Engineer: The binder covers a mostly helical surface of aryl-sulfate sulfotransferase from Edwardsiella tarda. It is a nanobody, numbered sequentially rather than by an antibody scheme.

The target is: MCTVFSGQNPFNYTSSARSVRICGHVTSIRLENKFWQILESLAISQNKTLGQFISKLYMEALDNNIDMKNFSSLLRCSCLIHLENRVDQVNAA

The starting design is: QLQLVESGGGLVQAGGSMRLSCAASRNIELYYVGWHRQAPGKQRELVAKIQFTRTNYADSVKGRFTISRDNTKNTVYLQMNSLKVEDTAVYYCAAVSLFTGATYWGQGTQVTVSS

Predicted complex (target, then binder):
Amino acid sequence: MCTVFSGQNPFNYTSSARSVRICGHVTSIRLENKFWQILESLAISQNKTLGQFISKLYMEALDNNIDMKNFSSLLRCSCLIHLENRVDQVNAA
Amino acid sequence: QLQLVESGGGLVQAGGSMRLSCAASRNIELYYVGWHRQAPGKQRELVAKIQFTRTNYADSVKGRFTISRDNTKNTVYLQMNSLKVEDTAVYYCAAVSLFTGATYWGQGTQVTVSS
């Protein structure tokens, strides 16, 4: 039996930089691999590549006048909001 | 700010069908949208939720209700089939921003199922 902290795969919290094309420009983004995994899952759920999904997030954030000073933090928070809303989903009675 | 307007409610016979619409004032592709309902004297309950292409339903409506969305029309639908008197309620659309976590509610639409 593993505890969450002692049994967590180190790959999850190791960060990786990825080059992503956002609105026609290649941008390097560094996130912990667990966040990349969640973003990839979200992109698949929308039938988009990871780059397409991240570009969509970027454009939607601009259209909503959201502060873009730290896009990596936006991506991490969006992953957390996604997970938070999954936990609050409809449950079987 | 996001505004949501529900429509399509009304009176329907038990066993009948009805389709509710939730029209959004802007693109909602990156919002998690759900239908909630509140019957007289009851607490509001989540009925159905759509997160991109994933859907979830309350056990009381599984197999009878279907949530869907049309992002080109900024609209989310709730198709309600095999309606029961117990489904009588005010139905509310709610959307949660993936960016802020804020929740936006519509004004509600009444659904009345008569026996």
């Amino acid at each position: 039996m593993c505890t969450v902290f002692s049994g967590q795969n180190p790959f999850n919290y190791t960060s990786s930089a990825r080059s992503v094309r956002i609105c026609g420009h290649v941008t390097s983004i560094r996130l912990e691999n667990k966040f990349w995994q969640i973003l990839e899952s979200l992109a698949i759920s929308q039938n988009k590549t990871l780059g397409q999904f991240i570009s969509k997030l970027y454009m939607e954030a601009l259209d909503n006048n959201i502060d873009m000073k730290n896009f990596s933090s936006l991506l991490r928070c969006s992953c957390l909001i996604h997970l938070e809303n999954r936990v609050d989903q409809v449950n079987a009675a | 700010q996001l505004q949501l307007v529900e429509s399509g409610g009304g009176l329907v016979q038990a066993g009948g069908s009805m389709r509710l619409s939730c029209a959004a004032s802007r693109n909602i592709e990156l919002y998690y949208v759900g239908w909630h309902r509140q019957a007289p004297g009851k607490q509001r309950e989540l009925v159905a939720k759509i997160q991109f292409t994933r859907t979830n339903y309350a056990d009381s409506v599984k197999g009878r209700f279907t949530i869907s969305r049309d992002n080109t029309k900024n609209t989310v639908y709730l198709q309600m089939n095999s309606l029961k008197v117990e489904d009588t309620a005010v139905y509310y659309c709610a959307a949660v921003s993936l960016f802020t976590g804020a929740t936006y509610w519509g004004q509600g639409t009444q659904v009345t199922v008569s026996s």

Analyst: Every structure and outcome here is a model's prediction, with nothing measured experimentally.

Engineer: Which binds more tightly, the start or a variant with Leu30Tyr in CDR1 and Gly101Val in CDR3?

Analyst: The start is predicted to. Neither has a reliable placement on the target, so contacts cannot explain the difference.

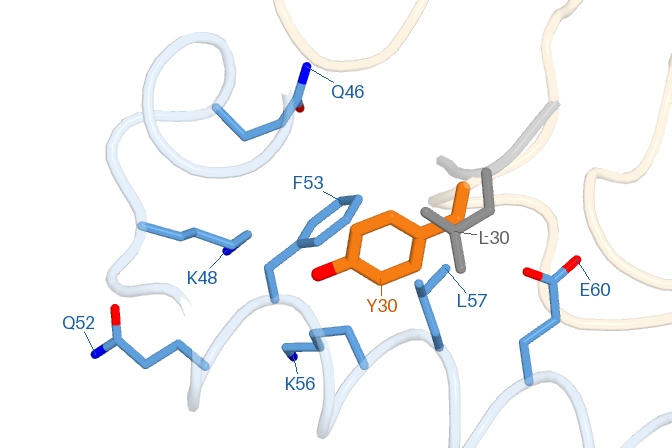
Leu30Tyr near target Phe53, Lys56 and Leu57, with the old side chain gray, the new one orange and target residues blue. These views use one predicted model apiece and draw its polar contacts as dashes; some don't hold up in repeat predictions, and the text doesn't count them.

Engineer: Is Phe99Ile in CDR3 a good or bad idea?

Analyst: Good: predicted affinity rises greatly, and this becomes the current lead. The previously unplaced binder now settles with Ile99 against target Leu57, Glu60 and Ala61. A compact, branched side chain probably fits this helical patch better than a ring.

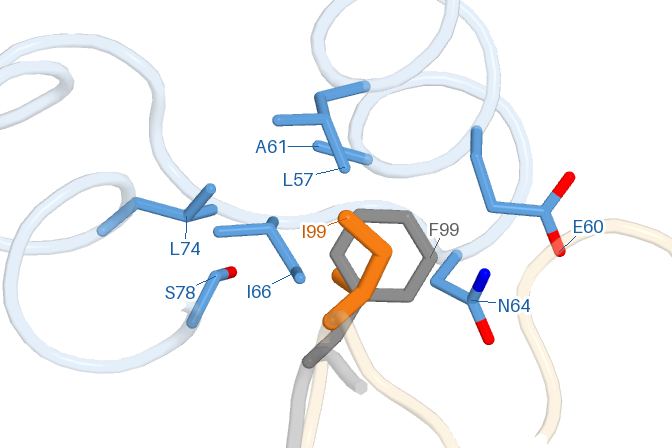
Phe99Ile beside target Leu57, Glu60 and Ala61.

Engineer: Does it bind better with Tyr31Glu in CDR1 and Leu98Asp in CDR3?

Analyst: No, it is predicted to be far worse. Tyr31 grazes target Glu60, while Leu98 lies against target Ser78, Ile81 and His82, its backbone hydrogen-bonded to that serine. The variant has no dependable pose. Burying a charge at 98 may be costly, but neither replacement is isolated.

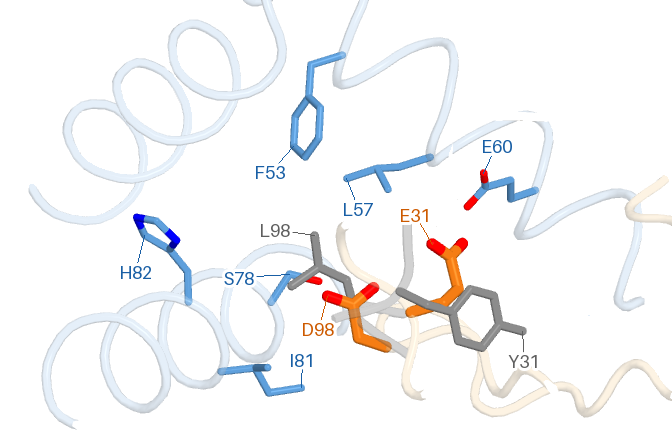
Leu98Asp and Tyr31Glu with target Glu60, Ser78, Ile81 and His82.

Engineer: How do you rate Tyr32Ile in CDR1?

Analyst: Most likely neutral for predicted binding, so it is not kept. Isoleucine still touches target Asn85 but loses tyrosine's packing and hydrogen bond with target His82. Binder Gln51 bonds to that histidine instead, perhaps compensating.

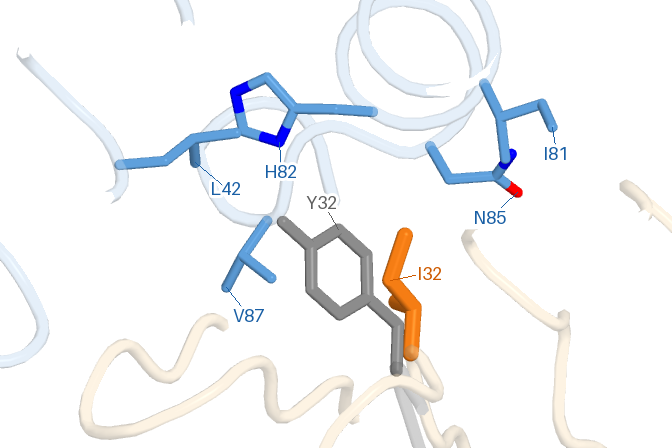
Tyr32Ile near target His82 and Asn85.

Engineer: Which binds more tightly, the current lead or Phe52Arg in CDR2?

Analyst: The current lead, by prediction. Phe52 rests against target Leu42, Gln46 and Phe53. Arginine hydrogen-bonds to the target backbone at Ser45 and Gln46 but leaves both hydrophobic residues, apparently a poor exchange.

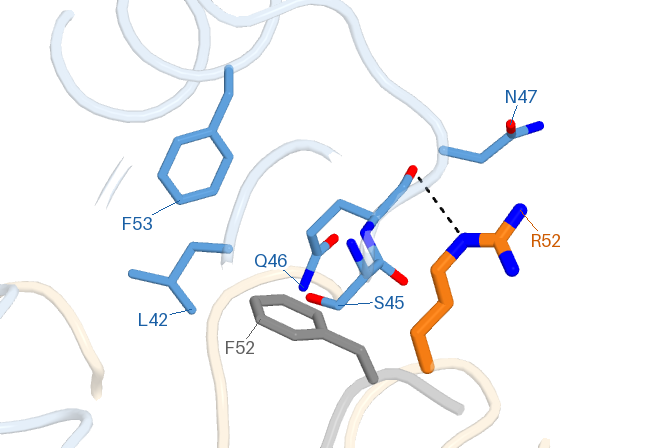
Phe52Arg with target Leu42, Ser45, Gln46 and Phe53.

Engineer: Ile28Ser in CDR1 with Arg54Leu in CDR2: good idea or bad?

Analyst: Good; computed affinity rises, and both are kept. Ile28 has no stable partner, whereas Ser28 hydrogen-bonds to target Glu60. Position 54 loses a faint touch on target Ser41. The pose shifts: binder Asn27 gains target Met59 and Asp63, while binder Arg26 loses its salt bridge to Glu60 and binder Leu30 leaves target Lys56 and Leu57. Neither replacement can take sole credit.

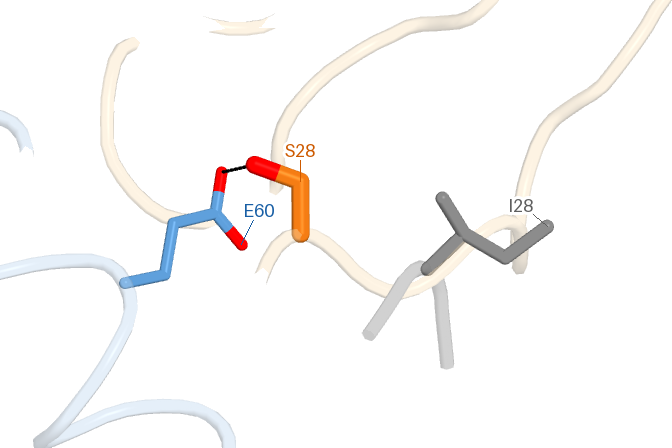
Ile28Ser beside target Glu60, with the old binder laid onto the new pose.

Engineer: Is binding better with Lys49Leu in CDR2 and Ile99Leu?

Analyst: No, the prediction is far worse. Position 49 loses its contact with target Gln89. Leu99 keeps isoleucine's target partners, Leu57, Glu60, Ala61 and Leu74, and adds Ile66, but binder Ser97 loses its hydrogen bond to Glu60. The different branching may disturb CDR3, though either replacement could be responsible.

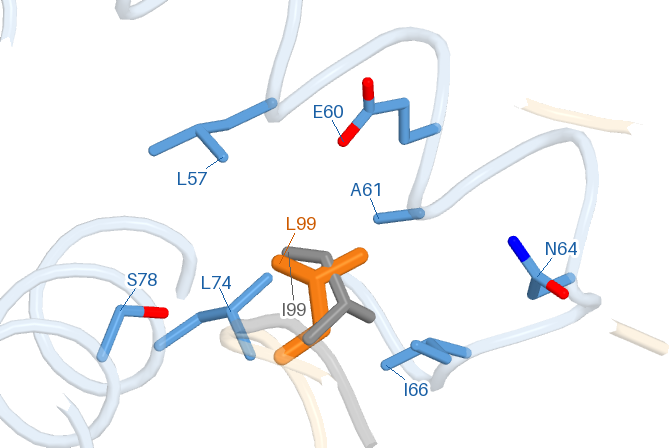
Ile99Leu among target Leu57, Ala61, Ile66 and Leu74.

Engineer: Rate Leu98Val in CDR3.

Analyst: Most likely harmful to modelled binding. Valine retains the backbone hydrogen bond to target Ser78 and contact with Ile81, but loses target Leu57 and His82. It seems too short to fill leucine's space.

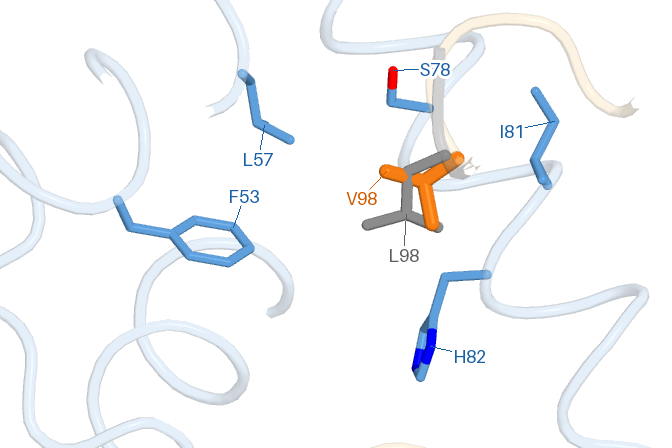
Leu98Val with target Leu57, Ser78, Ile81 and His82.

Engineer: Compare Asn27Lys in CDR1 plus Phe52Ser with the current lead. Which holds tighter?

Analyst: The current lead is expected to. Lys27 gives up asparagine's contact with target Met59 and its hydrogen bonding to target Asp63. Ser52 touches only target Ser45, whereas the ring spans target Leu42, Gln46, Phe53 and His82. Either loss could matter.

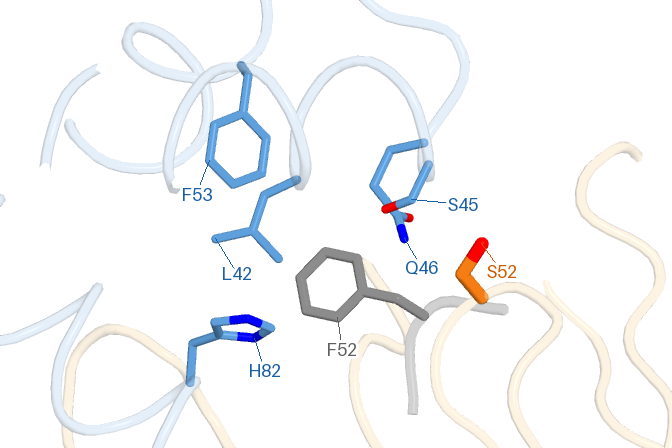
Phe52Ser near target Leu42, Ser45 and Phe53.

Engineer: Is Ser28Asp with Phe52Trp a good or bad idea?

Analyst: Bad; predicted binding drops sharply. Asp28 loses serine's hydrogen bond to target Glu60 and sits near target Asp63, where like charges may repel. Trp52 meets target Ser45 and Gln46 but leaves Leu42, Phe53 and His82, perhaps because it is too bulky. The pose also moves, separating binder Asn27 from its former partners.

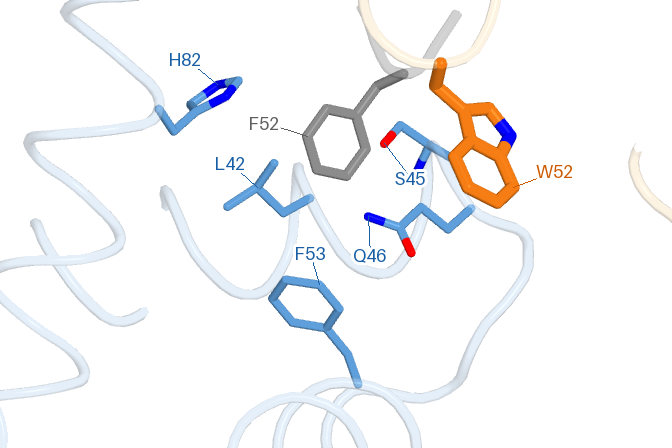
Phe52Trp beside target Leu42, Ser45, Gln46 and Phe53.

Engineer: Does Phe52Tyr alone improve binding?

Analyst: No, it is computed to be worse. Tyrosine hydrogen-bonds to target Ser41 and still touches Leu42 and His82, but loses target Gln46 and Phe53. Binder framework residue Arg69 also loses its bond to Gln46. Accommodating the hydroxyl seems to draw the ring out of place.

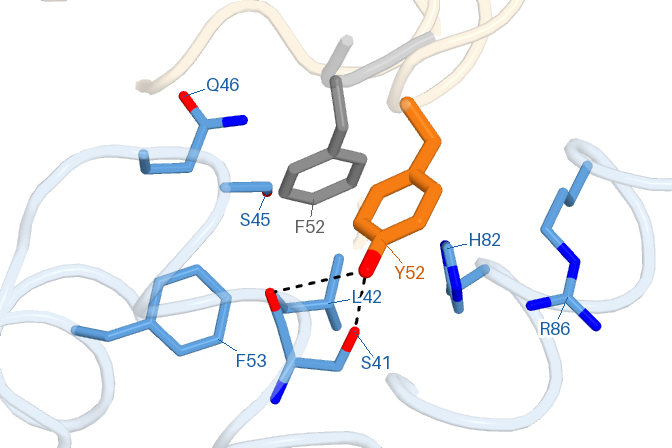
Phe52Tyr with target Ser41, Leu42, Phe53 and His82.

Engineer: How would you rate Tyr31Arg with Tyr32Lys in CDR1?

Analyst: Very harmful, by prediction. In the current lead, Tyr31 lies against target Gln46 and Phe53, and Tyr32 touches target Asn85 and hydrogen-bonds to His82. The variant cannot be placed reliably. Flexible, charged chains may be poor substitutes for these rings.

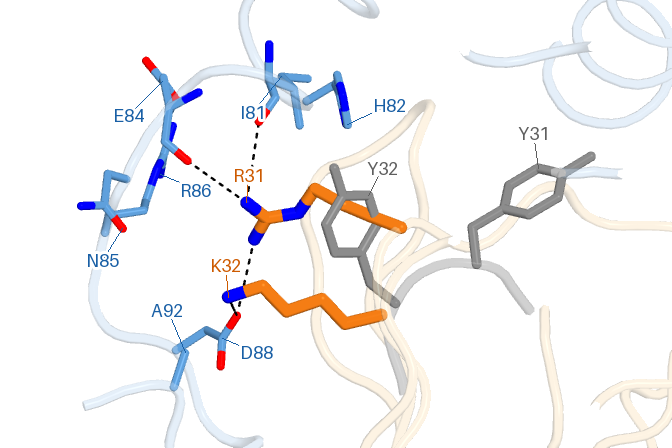
Tyr31Arg and Tyr32Lys with target Ile81, His82 and Asn85.

Engineer: Which binds more tightly, the current lead or Arg26Ser in CDR1 with Ile99Leu?

Analyst: The current lead, by a wide predicted margin. Position 26 loses target Asp63, and binder Asn27 loses target Met59. Leu99 again adds target Ile66 to isoleucine's contacts. These modest changes do not readily explain so large a drop.

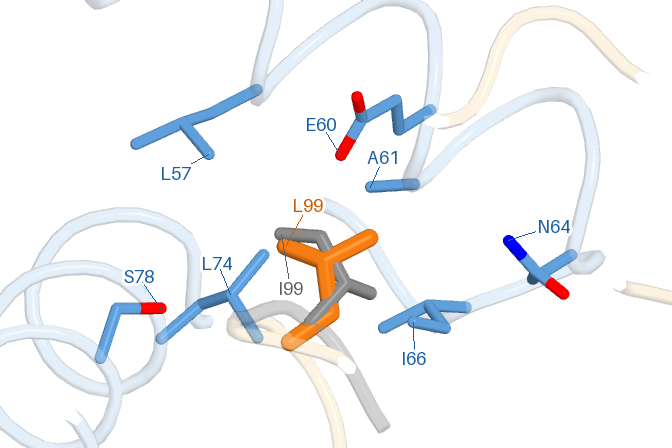
Ile99Leu near target Leu57, Glu60, Ile66 and Leu74.

Engineer: Lys49Tyr in CDR2 with Ser97Tyr in CDR3: good idea or bad?

Analyst: Bad; expected binding falls steeply. Position 49 trades target Gln89 for Val87. Ser97 hydrogen-bonds to target Glu60, whereas Tyr97 bonds to that residue's backbone and to target Asn64. Binder Leu98 loses its backbone bond to target Ser78, so added bulk may displace the loop, though the replacements are not separated.

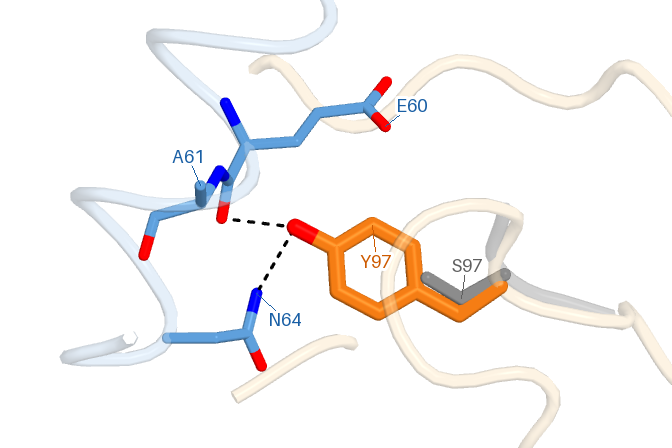
Ser97Tyr beside target Glu60, Ala61 and Asn64.

Engineer: Does it bind better with Tyr32Ile in CDR1 and Leu54Tyr in CDR2?

Analyst: Yes, far better in the prediction, and both join the current lead. Leu54 has no lasting contact, while Tyr54 lies against target Arg86 and Gln89, whose long side chains can support a ring. Ile32 keeps target Asn85 and cedes target His82 to binder Gln51. The earlier neutral result for Tyr32Ile points toward Tyr54, but the background differs, and they may act together.

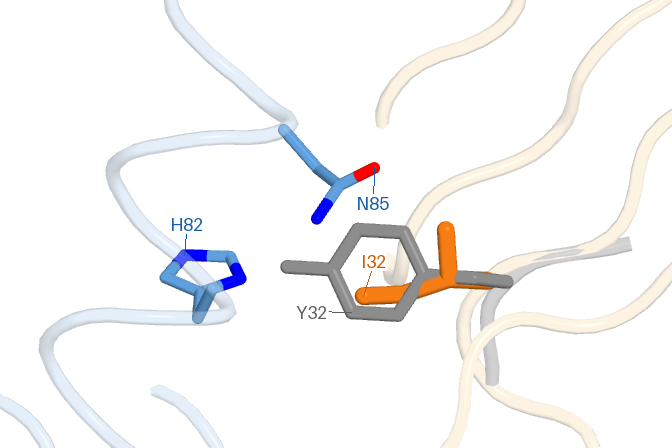
Tyr32Ile with target His82 and Asn85.

Engineer: Rate Glu29Asp in CDR1 together with Gln51Leu in CDR2.

Analyst: Most likely very harmful to predicted binding. Glu29 forms salt bridges with target Lys48 and Lys56; the shorter aspartate keeps only Lys56. Leu51 still touches target Asn85 and Arg86, but its nonpolar side chain cannot reproduce glutamine's hydrogen bonds to target His82 and the Arg86 backbone. Both losses plausibly contribute.

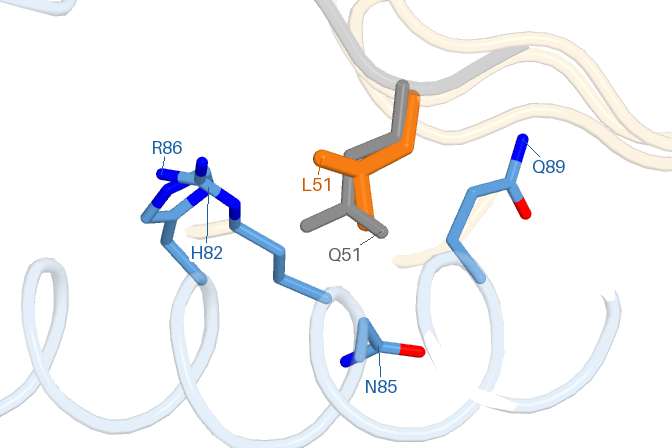
Gln51Leu near target His82, Asn85 and Arg86.

Engineer: Compare Phe52Thr plus Ile99Met with the current lead. Which binds more tightly?

Analyst: The current lead is predicted to, by far. Thr52 touches only target Ser45, abandoning the ring's hydrophobic patch. Met99 keeps isoleucine's partners, although its flexibility may carry a cost. Binder Ser28 and Arg69 also lose their hydrogen bonds to target Glu60 and Gln46, respectively.

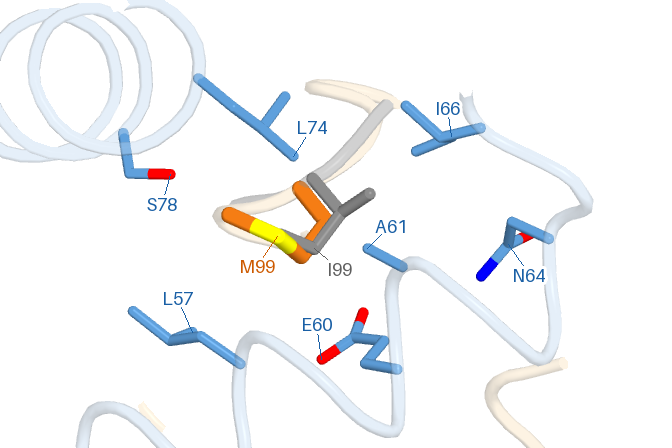
Ile99Met among target Leu57, Glu60, Ala61 and Leu74.

Engineer: Is pairing Glu29Asp with Ile99Leu a good or bad idea?

Analyst: Bad; modelled binding drops greatly. Asp29 loses the salt bridges to the target lysines and, despite a backbone hydrogen bond, brings its charge close to target Glu60. Leu99 again adds target Ile66, while binder Ser97 loses its bond to Glu60. Every Leu99 variant fares much worse, which casts suspicion on it, but each carries another replacement.

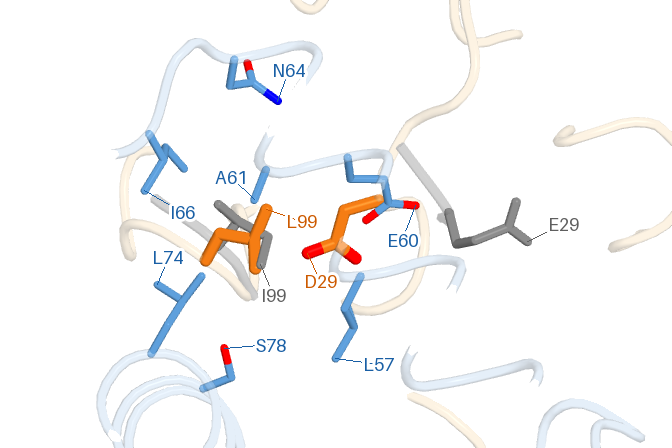
Ile99Leu and Glu29Asp with target Leu57, Glu60 and Ile66.

Engineer: Is binding better with Tyr31Arg and Ile32Leu in CDR1?

Analyst: No, it is predicted to be worse. Arg31 keeps tyrosine's contacts with target Gln46 and Phe53, adding a hydrogen bond to Gln46 and a salt bridge to target Glu60. Leu32, like isoleucine, touches target Asn85. Binder Ser28 loses Glu60 and binder Asn27 loses target Met59, so the new bonds may come at the expense of existing contacts.

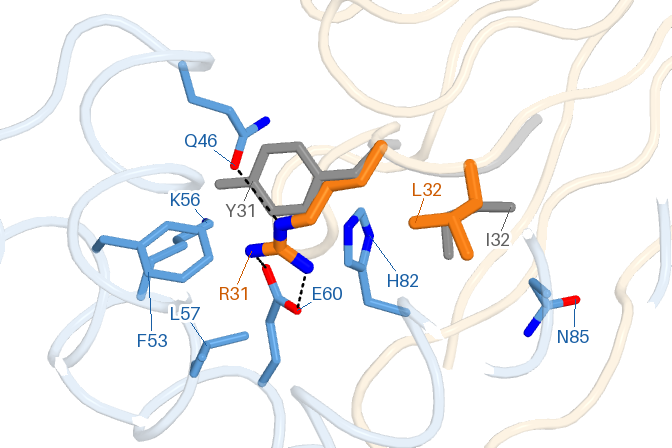
Tyr31Arg and Ile32Leu with target Gln46, Phe53, Glu60 and Asn85.

Engineer: Which design is best overall?

Analyst: The one carrying Ile28Ser, Tyr32Ile, Arg54Tyr (by way of leucine) and Phe99Ile. It has a confidently modelled interface and is predicted to bind far better than the start.

Its sequence is: QLQLVESGGGLVQAGGSMRLSCAASRNSELYIVGWHRQAPGKQRELVAKIQFTYTNYADSVKGRFTISRDNTKNTVYLQMNSLKVEDTAVYYCAAVSLITGATYWGQGTQVTVSS

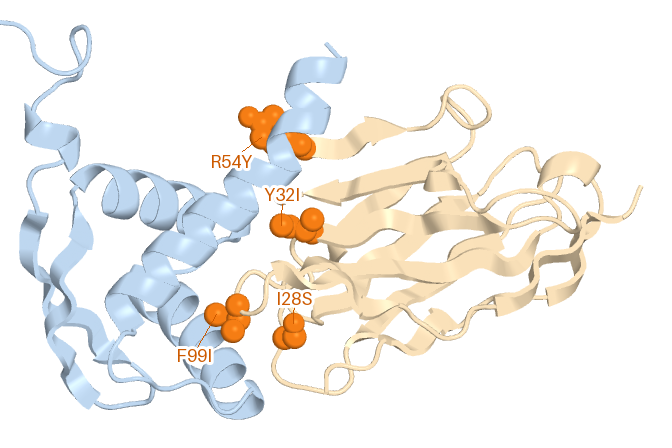
The whole final complex, with the target pale blue, the binder pale orange and side chains that differ from the start as orange spheres.

Engineer: What does this target want from a binder?

Analyst: The predictions favor closely fitted hydrophobic side chains: Ile99 against target Leu57, Ala61 and Leu74; Leu98 reaching target Leu57, Ile81 and His82; and Phe52 on target Leu42 and Phe53. The favored design also sets Tyr31 on target Gln46 and Phe53, and Tyr54 along target Arg86 and Gln89. Binder position 32 accepts tyrosine or isoleucine.

Around these, they favor matched polar groups: Asn27 for target Asp63, small hydroxyl residues at 28 and 97 for target Glu60, Glu29 for target Lys48 and Lys56, and Gln51 for target His82.

They disfavor phenylalanine at binder position 99, valine at 98, and arginine or tyrosine at 52. Paired replacements also suggest avoiding leucine or methionine at 99, charges at 31 or 98, and acidic groups near target Glu60 or Asp63. At position 52 especially, they prefer keeping hydrophobic packing to gaining a hydrogen bond.